Mutational series of a nanobody designed against a Vibrio DUF1090 protein

The target was a DUF1090 domain-containing protein from Vibrio.

Target sequence: MNKAVMCSAALTIGFSLSVFAQDEVKGCDAKELAVEQQLEYAKAQGNEHRIKGLEQALSAIQNECSEGELRQELQTEVEEKTKEVEEREEELVEAQHSGKADKIEKKRHKLAEAQQELLEAKRELEWNYGQ

Starting nanobody, numbered sequentially: QVQLVESGGGLVQPGGSLRLSCAASGFTFDRRGMNWVRQPPGKGLEWVSGINANGDSTVYADSVEGRFTIIRDNDKKMVYLQMTSLKTEDTAVYYCAKDLFRHSDDFGHAYTHEGQGTQVTVSS

Modelled complex:
């Protein structure tokens, strides 16, 4: 009788707990957790100056981190990168009018670079504050 | 896509010098603090040094202060680690890492590394 297989449905309780714990940390809580992890590393290494700096950083996050301000910073980054993409697009158009192949290719690379930066800024905003 | 590509490692004798380089792309480099971290053989990650986004504030682990210098070039999207007076205990794979969050006056709070790293071996 395979009662252990039916009791494996009870083992999904552990899976559910693991998923729950992994999905809760975003925004200011993610900053705090990351500093706590770095503090554990610094303590294990006996690095007293880094421990003191990390404890100060942790206290600042706990007292001063605002979800509204953090969201606003990320939204501002997306807006600024959007404008940079528009500027690189205009520069590419100007290069195309020059007809110089090397200049056109350089501006294409700059545009692609700006687009990647915008995409990363959007991903960071969505990760922390999406929905 | 975030990419960090480390280079400049090698085999050196104790007391020697090396300069490590990190080429960054795929994120807004001049708005992120940057760090060097290292992994000695068979051990976990150890933070080495950090530099804020505009490059005017630096911090070092006690074990490397006075011997290592972190530098950044925001125009070239590069971070460097100038290492001098190298010791056998500096042997590790070295990674550059970006701060997880932008615009922090207290860099080194949290970071991620993405690259393969560069091996530094200090041996007699």
């Amino acid at each position: 009788m395979n009662k252990a297989v039916m009791c494996s449905a009870a083992l999904t309780i552990g899976f559910s707990l693991s998923v729950f714990a992994q999905d809760e940390v975003k925004g200011c809580d993610a900053k705090e957790l990351a500093v706590e992890q770095q503090l554990e590393y610094a303590k294990a290494q006996g690095n007293e100056h880094r421990i003191k700096g990390l404890e100060q950083a942790l206290s600042a996050i706990q007292n001063e981190c605002s979800e509204g301000e953090l969201r606003q910073e990320l939204q501002t980054e997306v807006e600024e990168k959007t404008k940079e993409v528009e500027e690189r697009e205009e520069e590419l158009v100007e290069a195309q009018h020059s007809g110089k192949a090397d200049k056109i290719e350089k501006k294409r690379h700059k545009l692609a670079e700006a687009q990647q930066e915008l995409l990363e800024a959007k991903r960071e905003l969505e990760w922390n504050y999406g929905q | 896509q975030v990419q960090l590509v480390e280079s400049g490692g090698g085999l050196v004798q104790p007391g020697g010098s090396l300069r490590l380089s990190c080429a960054a792309s795929g994120f807004t480099f001049d708005r992120r603090g940057m760090n060097w971290v290292r992994q000695p053989p068979g051990k976990g990650l150890e933070w080495v040094s950090g530099i804020n986004a505009n490059g005017d504030s630096t911090v070092y682990a006690d074990s490397v202060e006075g011997r290592f210098t972190i530098i950044r070039d925001n125009d070239k999207k590069m971070v460097y680690l100038q290492m001098t007076s190298l010791k056998t205990e500096d042997t590790a794979v070295y990674y550059c890492a970006k701060d997880l969050f932008r615009h922090s006056d207290d860099f080194g709070h949290a970071y991620t590394h993405e690259g393969q790293g560069t091996q530094v071996t200090v041996s007699s």

All structures and binding outcomes were estimated by computation, and none was measured.

In step 1, with the starting nanobody as the baseline, G26N, T28M and R102K lowered predicted affinity. Binder Thr28 had hydrogen-bonded to target Glu77, and binder Arg102 had formed a salt bridge with it. Methionine lacks threonine's hydroxyl, which may have mattered, but the variant could not be placed reliably.

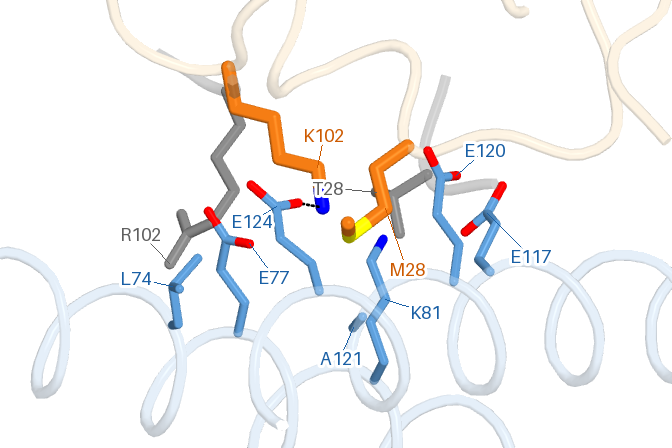
R102K and T28M near target Glu77 and Lys81, with old side chains gray, new ones orange and target residues blue. These views use one predicted model apiece and draw its polar contacts as dashes; the discussion ignores those that don't recur across predictions.

In step 2, the T28K/L100K variant's affinity declined in silico relative to the running best. The mutations removed the same hydroxyl and charged binder position 100, where leucine had grazed target Ala34 and Glu124. No dependable binding mode emerged, despite the acidic residues near both lysines.

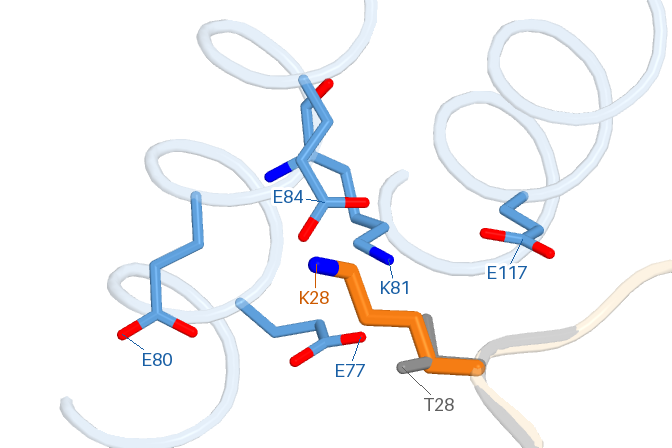
T28K, overlaid on the earlier pose, near target Glu77, Glu80 and Lys81.

In step 3, R102S with H109Y was highly beneficial for predicted binding, and the variant became the running best. Binder Ser102 hydrogen-bonded to target Glu77 in place of the salt bridge, while binder Tyr109 added target Leu54 to its contacts with Val35 and Ala57. The nanobody shifted, bringing its Arg31 and Arg32 against target Glu77, perhaps because serine left more room.

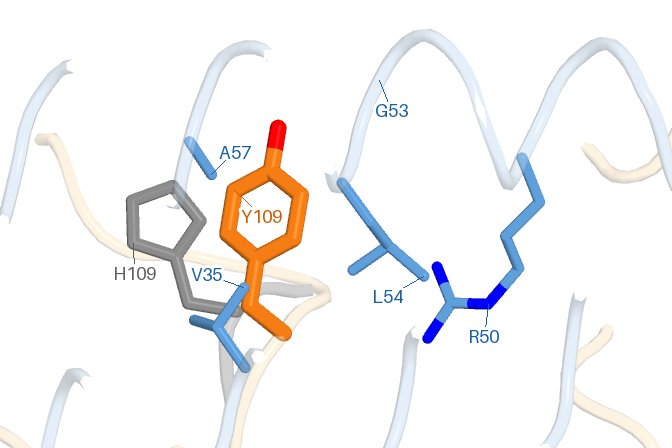
H109Y beside target Val35, Leu54 and Ala57.

In step 4, the predicted effect of Y109H with T112S was stronger binding, and both were carried forward. Binder His109 retained target Leu54 and Ala57, Ser112 only brushed target Leu11, and a shift brought binder Leu45 and Glu46 onto target Gln45. Tyrosine thus appeared dispensable, suggesting that the preceding gain owed more to Ser102, although that mutation was never tested alone.

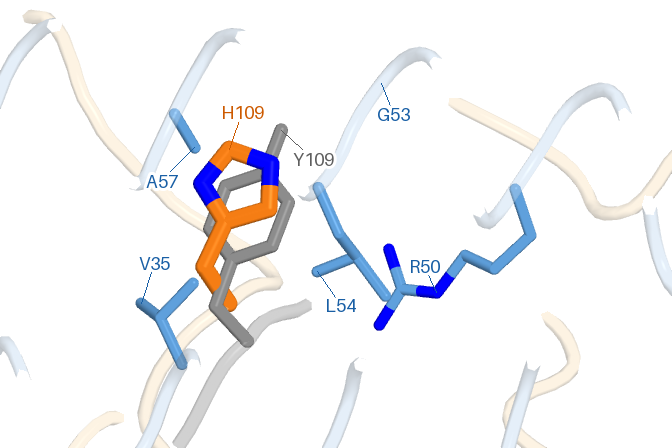
Y109H beside target Val35, Leu54 and Ala57.

In step 5, T28S and G108A greatly reduced modelled affinity. Binder Ser28 hydrogen-bonded to target Glu77 and Lys81, but Ala108 lost glycine's backbone hydrogen bond to target Arg50. The displaced nanobody also gave up contacts with target Gln45 and Lys31. An added methyl group may have disfavored a loop conformation accessible to glycine.

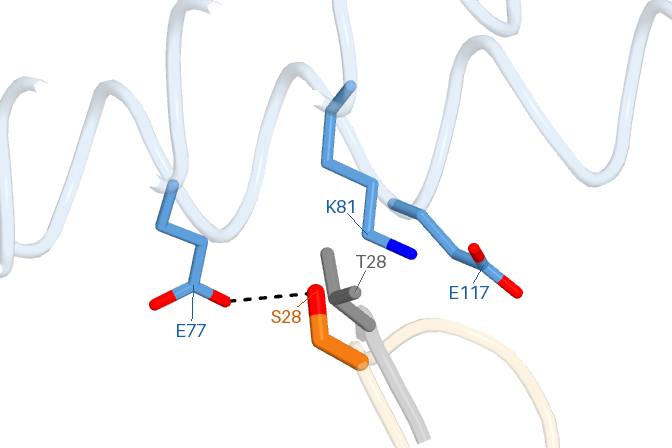
T28S near target Glu77, Lys81 and Glu117.

In step 6, against the running best, F27L, G108A and Y111M sharply lowered predicted affinity. Binder Phe27 had made only marginal contact, whereas Gly108 had bonded to target Arg50, and Tyr111 had both packed against and hydrogen-bonded to target Gln38. Disturbing those two bonds was a plausible cause, though the new arrangement was uncertain.

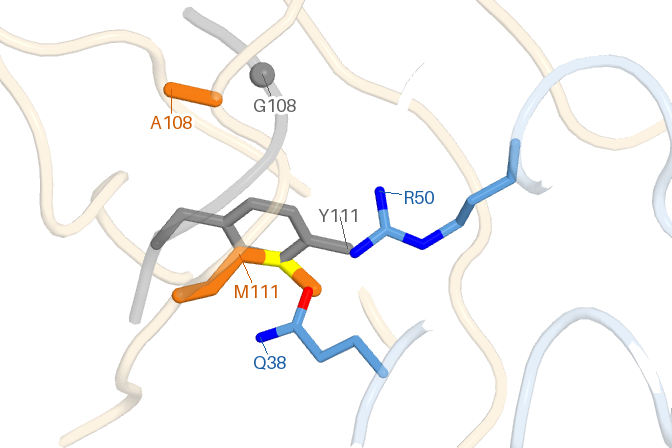
Y111M and G108A with target Gln38 and Arg50.

In step 7, the computed affinity of the K98R/H103W/H109N variant fell far below the running best. Binder Arg98 bridged to target Glu120 instead of Glu124, and Trp103 gained packing against target Lys31, Leu70 and Leu74. The smaller Asn109, however, left target Leu54 and Ala57, and two salt bridges broke elsewhere, apparently outweighing the new packing.

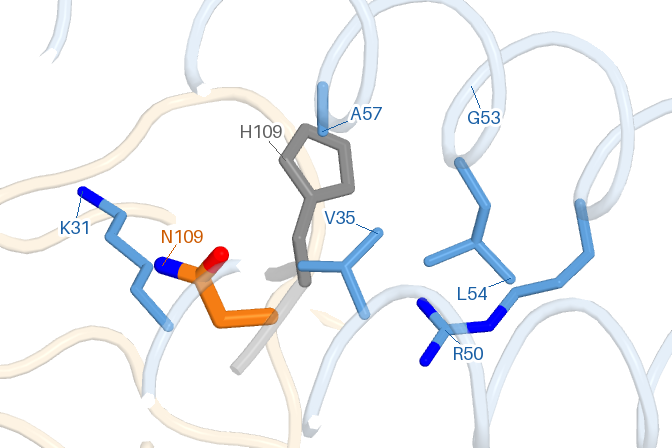
H109N near target Arg50, Leu54 and Ala57.

In step 8, T28R with H109G was very harmful to predicted binding, and no reliable complex was obtained. Arginine replaced the binder's short hydrogen-bond partner for target Glu77, while glycine offered no side chain to cover target Leu54 and Ala57.

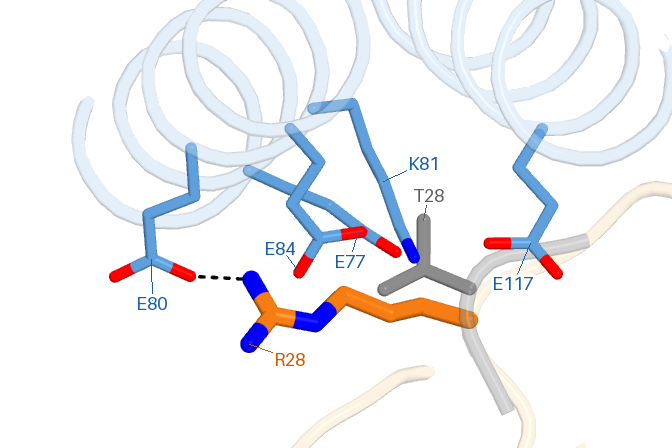
T28R near target Glu77, Glu80 and Lys81.

In step 9, the expected effect of Y111H with S112R was much weaker binding. The variant's orientation was unresolved, but histidine may have been too short to reproduce tyrosine's bond to target Gln38, and arginine introduced charge near hydrophobic target Leu11.

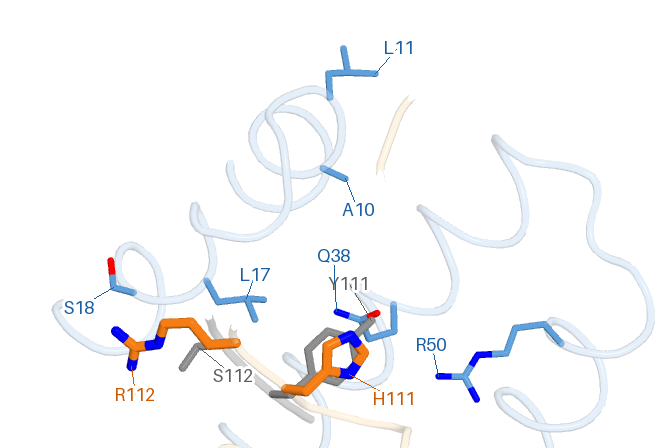
Y111H and S112R with target Leu11, Gln38 and Arg50.

In step 10, G26T and S102Q strongly reduced predicted affinity and left no convincing pose. Binder Gly26 had only skimmed target Gln116 and Glu120, and Ser102 by then only skimmed target Glu73 and Glu77. Both residues grew larger, but these faint contacts did not explain the loss.

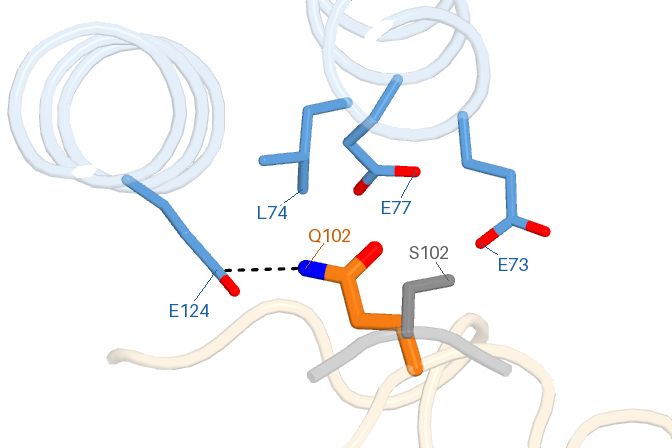
S102Q near target Glu73, Leu74 and Glu77.

In step 11, relative to the running best, S102A, G108V and Y111R lowered modelled affinity substantially. The nanobody could not be positioned with confidence. Branched valine may have distorted the backbone that met target Arg50, while arginine removed the ring that lay against target Gln38.

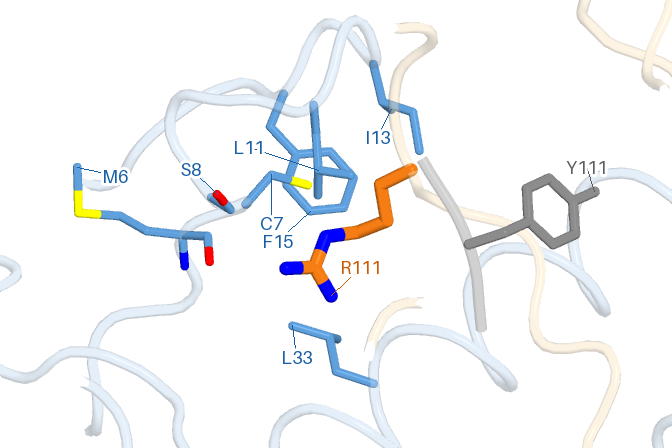
Y111R, overlaid on the earlier pose, with target Leu11, Phe15 and Leu33.

In step 12, the R31Q/S112Y/H113Q variant's affinity declined steeply in silico, with no trustworthy pose. Glutamine could not preserve the salt bridge from binder Arg31 to target Glu80. Binder Ser112 and His113 had made little or no contact, so their share was unclear.

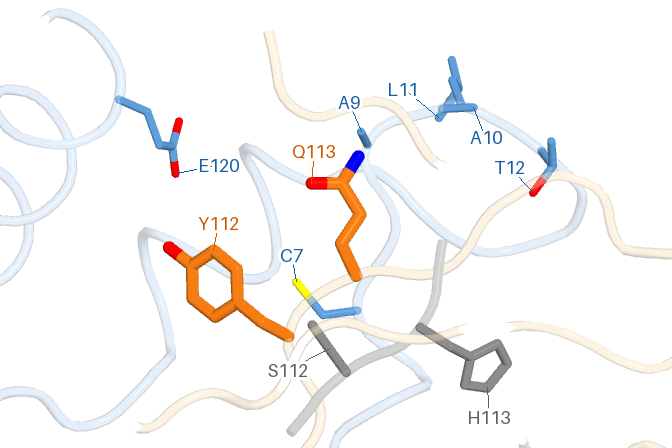
S112Y and H113Q near target Ala10, Leu11 and Glu120.

In step 13, F101G with G108K was severely detrimental to predicted binding. The binder lost the ring that had rested on target Ala30 and Lys31, along with the backbone bond to target Arg50. New hydrogen bonds from binder Ser102 to target Glu73 evidently did not compensate.

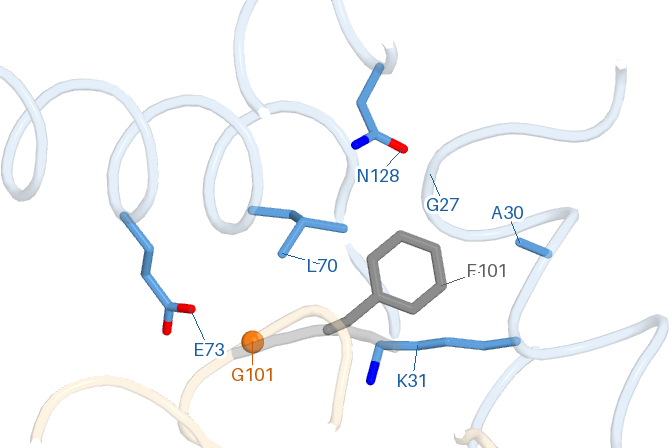
F101G near target Ala30, Lys31 and Leu70.

In step 14, T28G, R31N and K98R were predicted to strengthen binding, and the variant became the running best. Binder Gly28 gave up the hydrogen bond to target Glu77, but Asn31 bonded to both target Glu77 and Glu80. The broad guanidinium of binder Arg98 spanned target Glu120 and Glu124, where lysine had reached only the latter. As the nanobody moved, its Asp30 paired with target Lys81 and its Phe101 reached target Leu70 and Leu74. No single mutation could be credited.

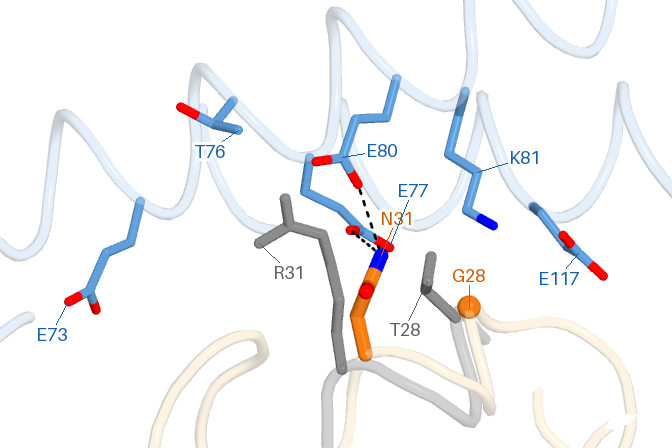
R31N and T28G near target Glu77, Glu80 and Lys81.

In step 15, F101L and S104W markedly reduced computed affinity. Binder Phe101 had nestled among target Gly27, Lys31, Leu70, Leu74 and Asn128; leucine kept only Lys31, suggesting that it underfilled the site. Binder Trp104 traded serine's hydrogen bond to target Lys31 for packing against that residue, Ala60 and Ile61.

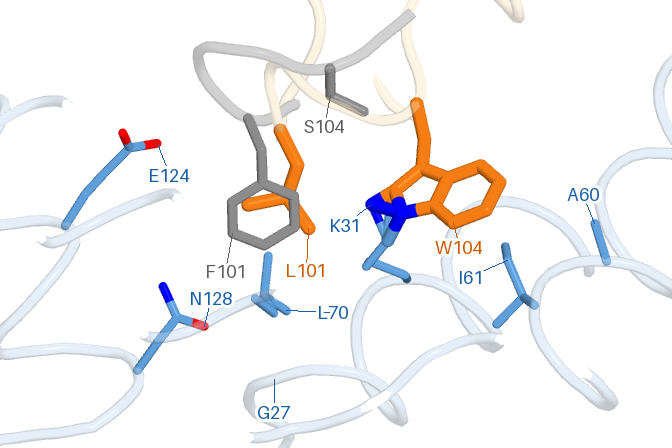
F101L and S104W with target Lys31, Ala60, Ile61 and Leu70.

In step 16, with the running best as the baseline, S104N, G108A and H109V greatly lowered predicted affinity. Binder Asn104 lost the bond to target Lys31. The backbone bond to target Arg50 passed from binder position 108 to Val109, which lacked histidine's packing against target Leu54 and Ala57. Keeping that bond therefore seemed insufficient.

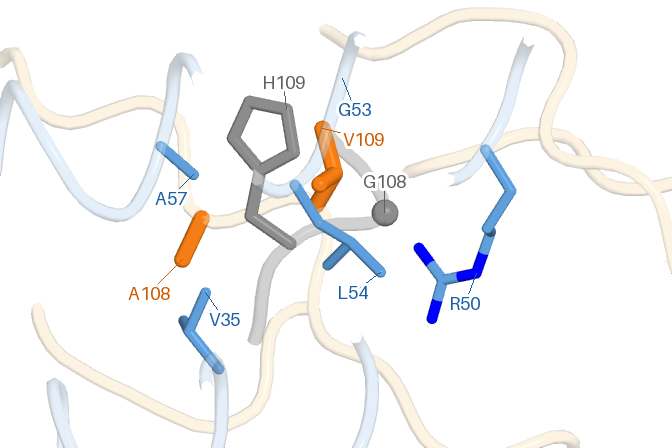
H109V and G108A near target Arg50, Leu54 and Ala57.

In step 17, the N31D/Y111R variant's modelled affinity dropped far below the running best. Binder Asp31 put a negative charge beside target Glu77 and Glu80, presumably turning hydrogen bonding into repulsion. Binder Arg111 lost tyrosine's hold on target Gln38 and found no stable partner.

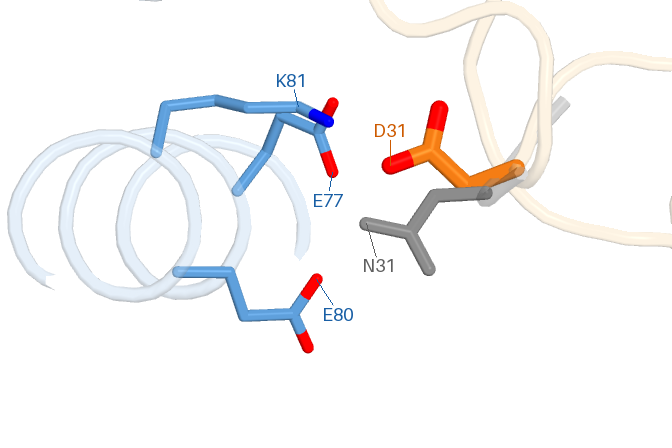
N31D beside target Glu77, Glu80 and Lys81.

In step 18, D30Q with R98K was very harmful to predicted binding. Neutral binder Gln30 lost the salt bridge to target Lys81, and Lys98 kept target Glu124 but not Glu120. Both losses probably contributed, although step 7 showed that Arg98 did not ensure a gain.

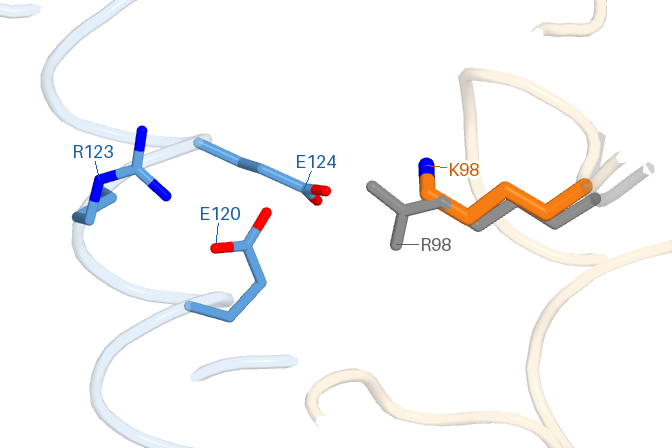
R98K near target Glu120, Arg123 and Glu124.

The best design overall came from step 14. It carried T28G, R31N, K98R, R102S and T112S, and its predicted binding was far stronger than that of the starting nanobody.

Final sequence: QVQLVESGGGLVQPGGSLRLSCAASGFGFDNRGMNWVRQPPGKGLEWVSGINANGDSTVYADSVEGRFTIIRDNDKKMVYLQMTSLKTEDTAVYYCARDLFSHSDDFGHAYSHEGQGTQVTVSS

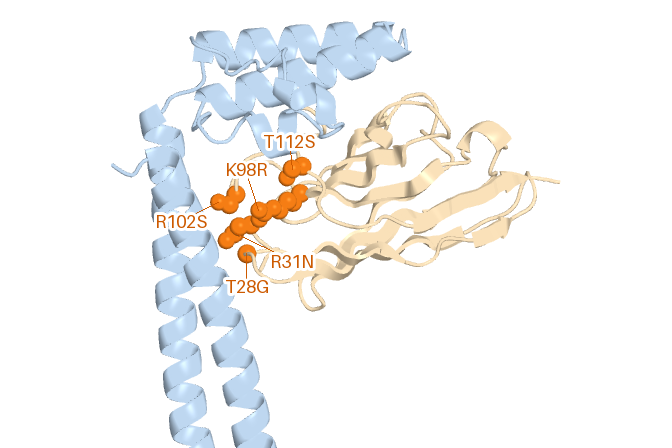
The final complex, with the target pale blue, the binder pale orange and side chains differing from the start as orange spheres.

The predictions favored a binder that met the target's acidic helical surface with hydrogen-bond donors and well-placed positive charges. Binder Asn31 and His103 served target Glu77, with Asn31 also reaching target Glu80, while binder Arg32, Lys77 and Arg98 covered target Glu117, Glu120 and Glu124 between them. Target Lys81 was matched by binder Asp30, and target Lys31 by binder Ser104 and Asp106. Rings supplied much of the packing: binder Phe101 against target Lys31, Leu70 and Leu74, His109 against target Leu54 and Ala57, Tyr111 against target Gln38, and Trp47 against target Arg50. Small residues were preferred at binder Ser102 and Gly108, the latter bonding to target Arg50 through its backbone.

The predictions disfavored variants that enlarged binder positions 102 or 108, replaced Phe101 or Tyr111, removed the ring at 109, or placed an acid at 31. Extra positive charge was no general remedy. Because every step combined mutations, these preferences for individual positions remained inferences.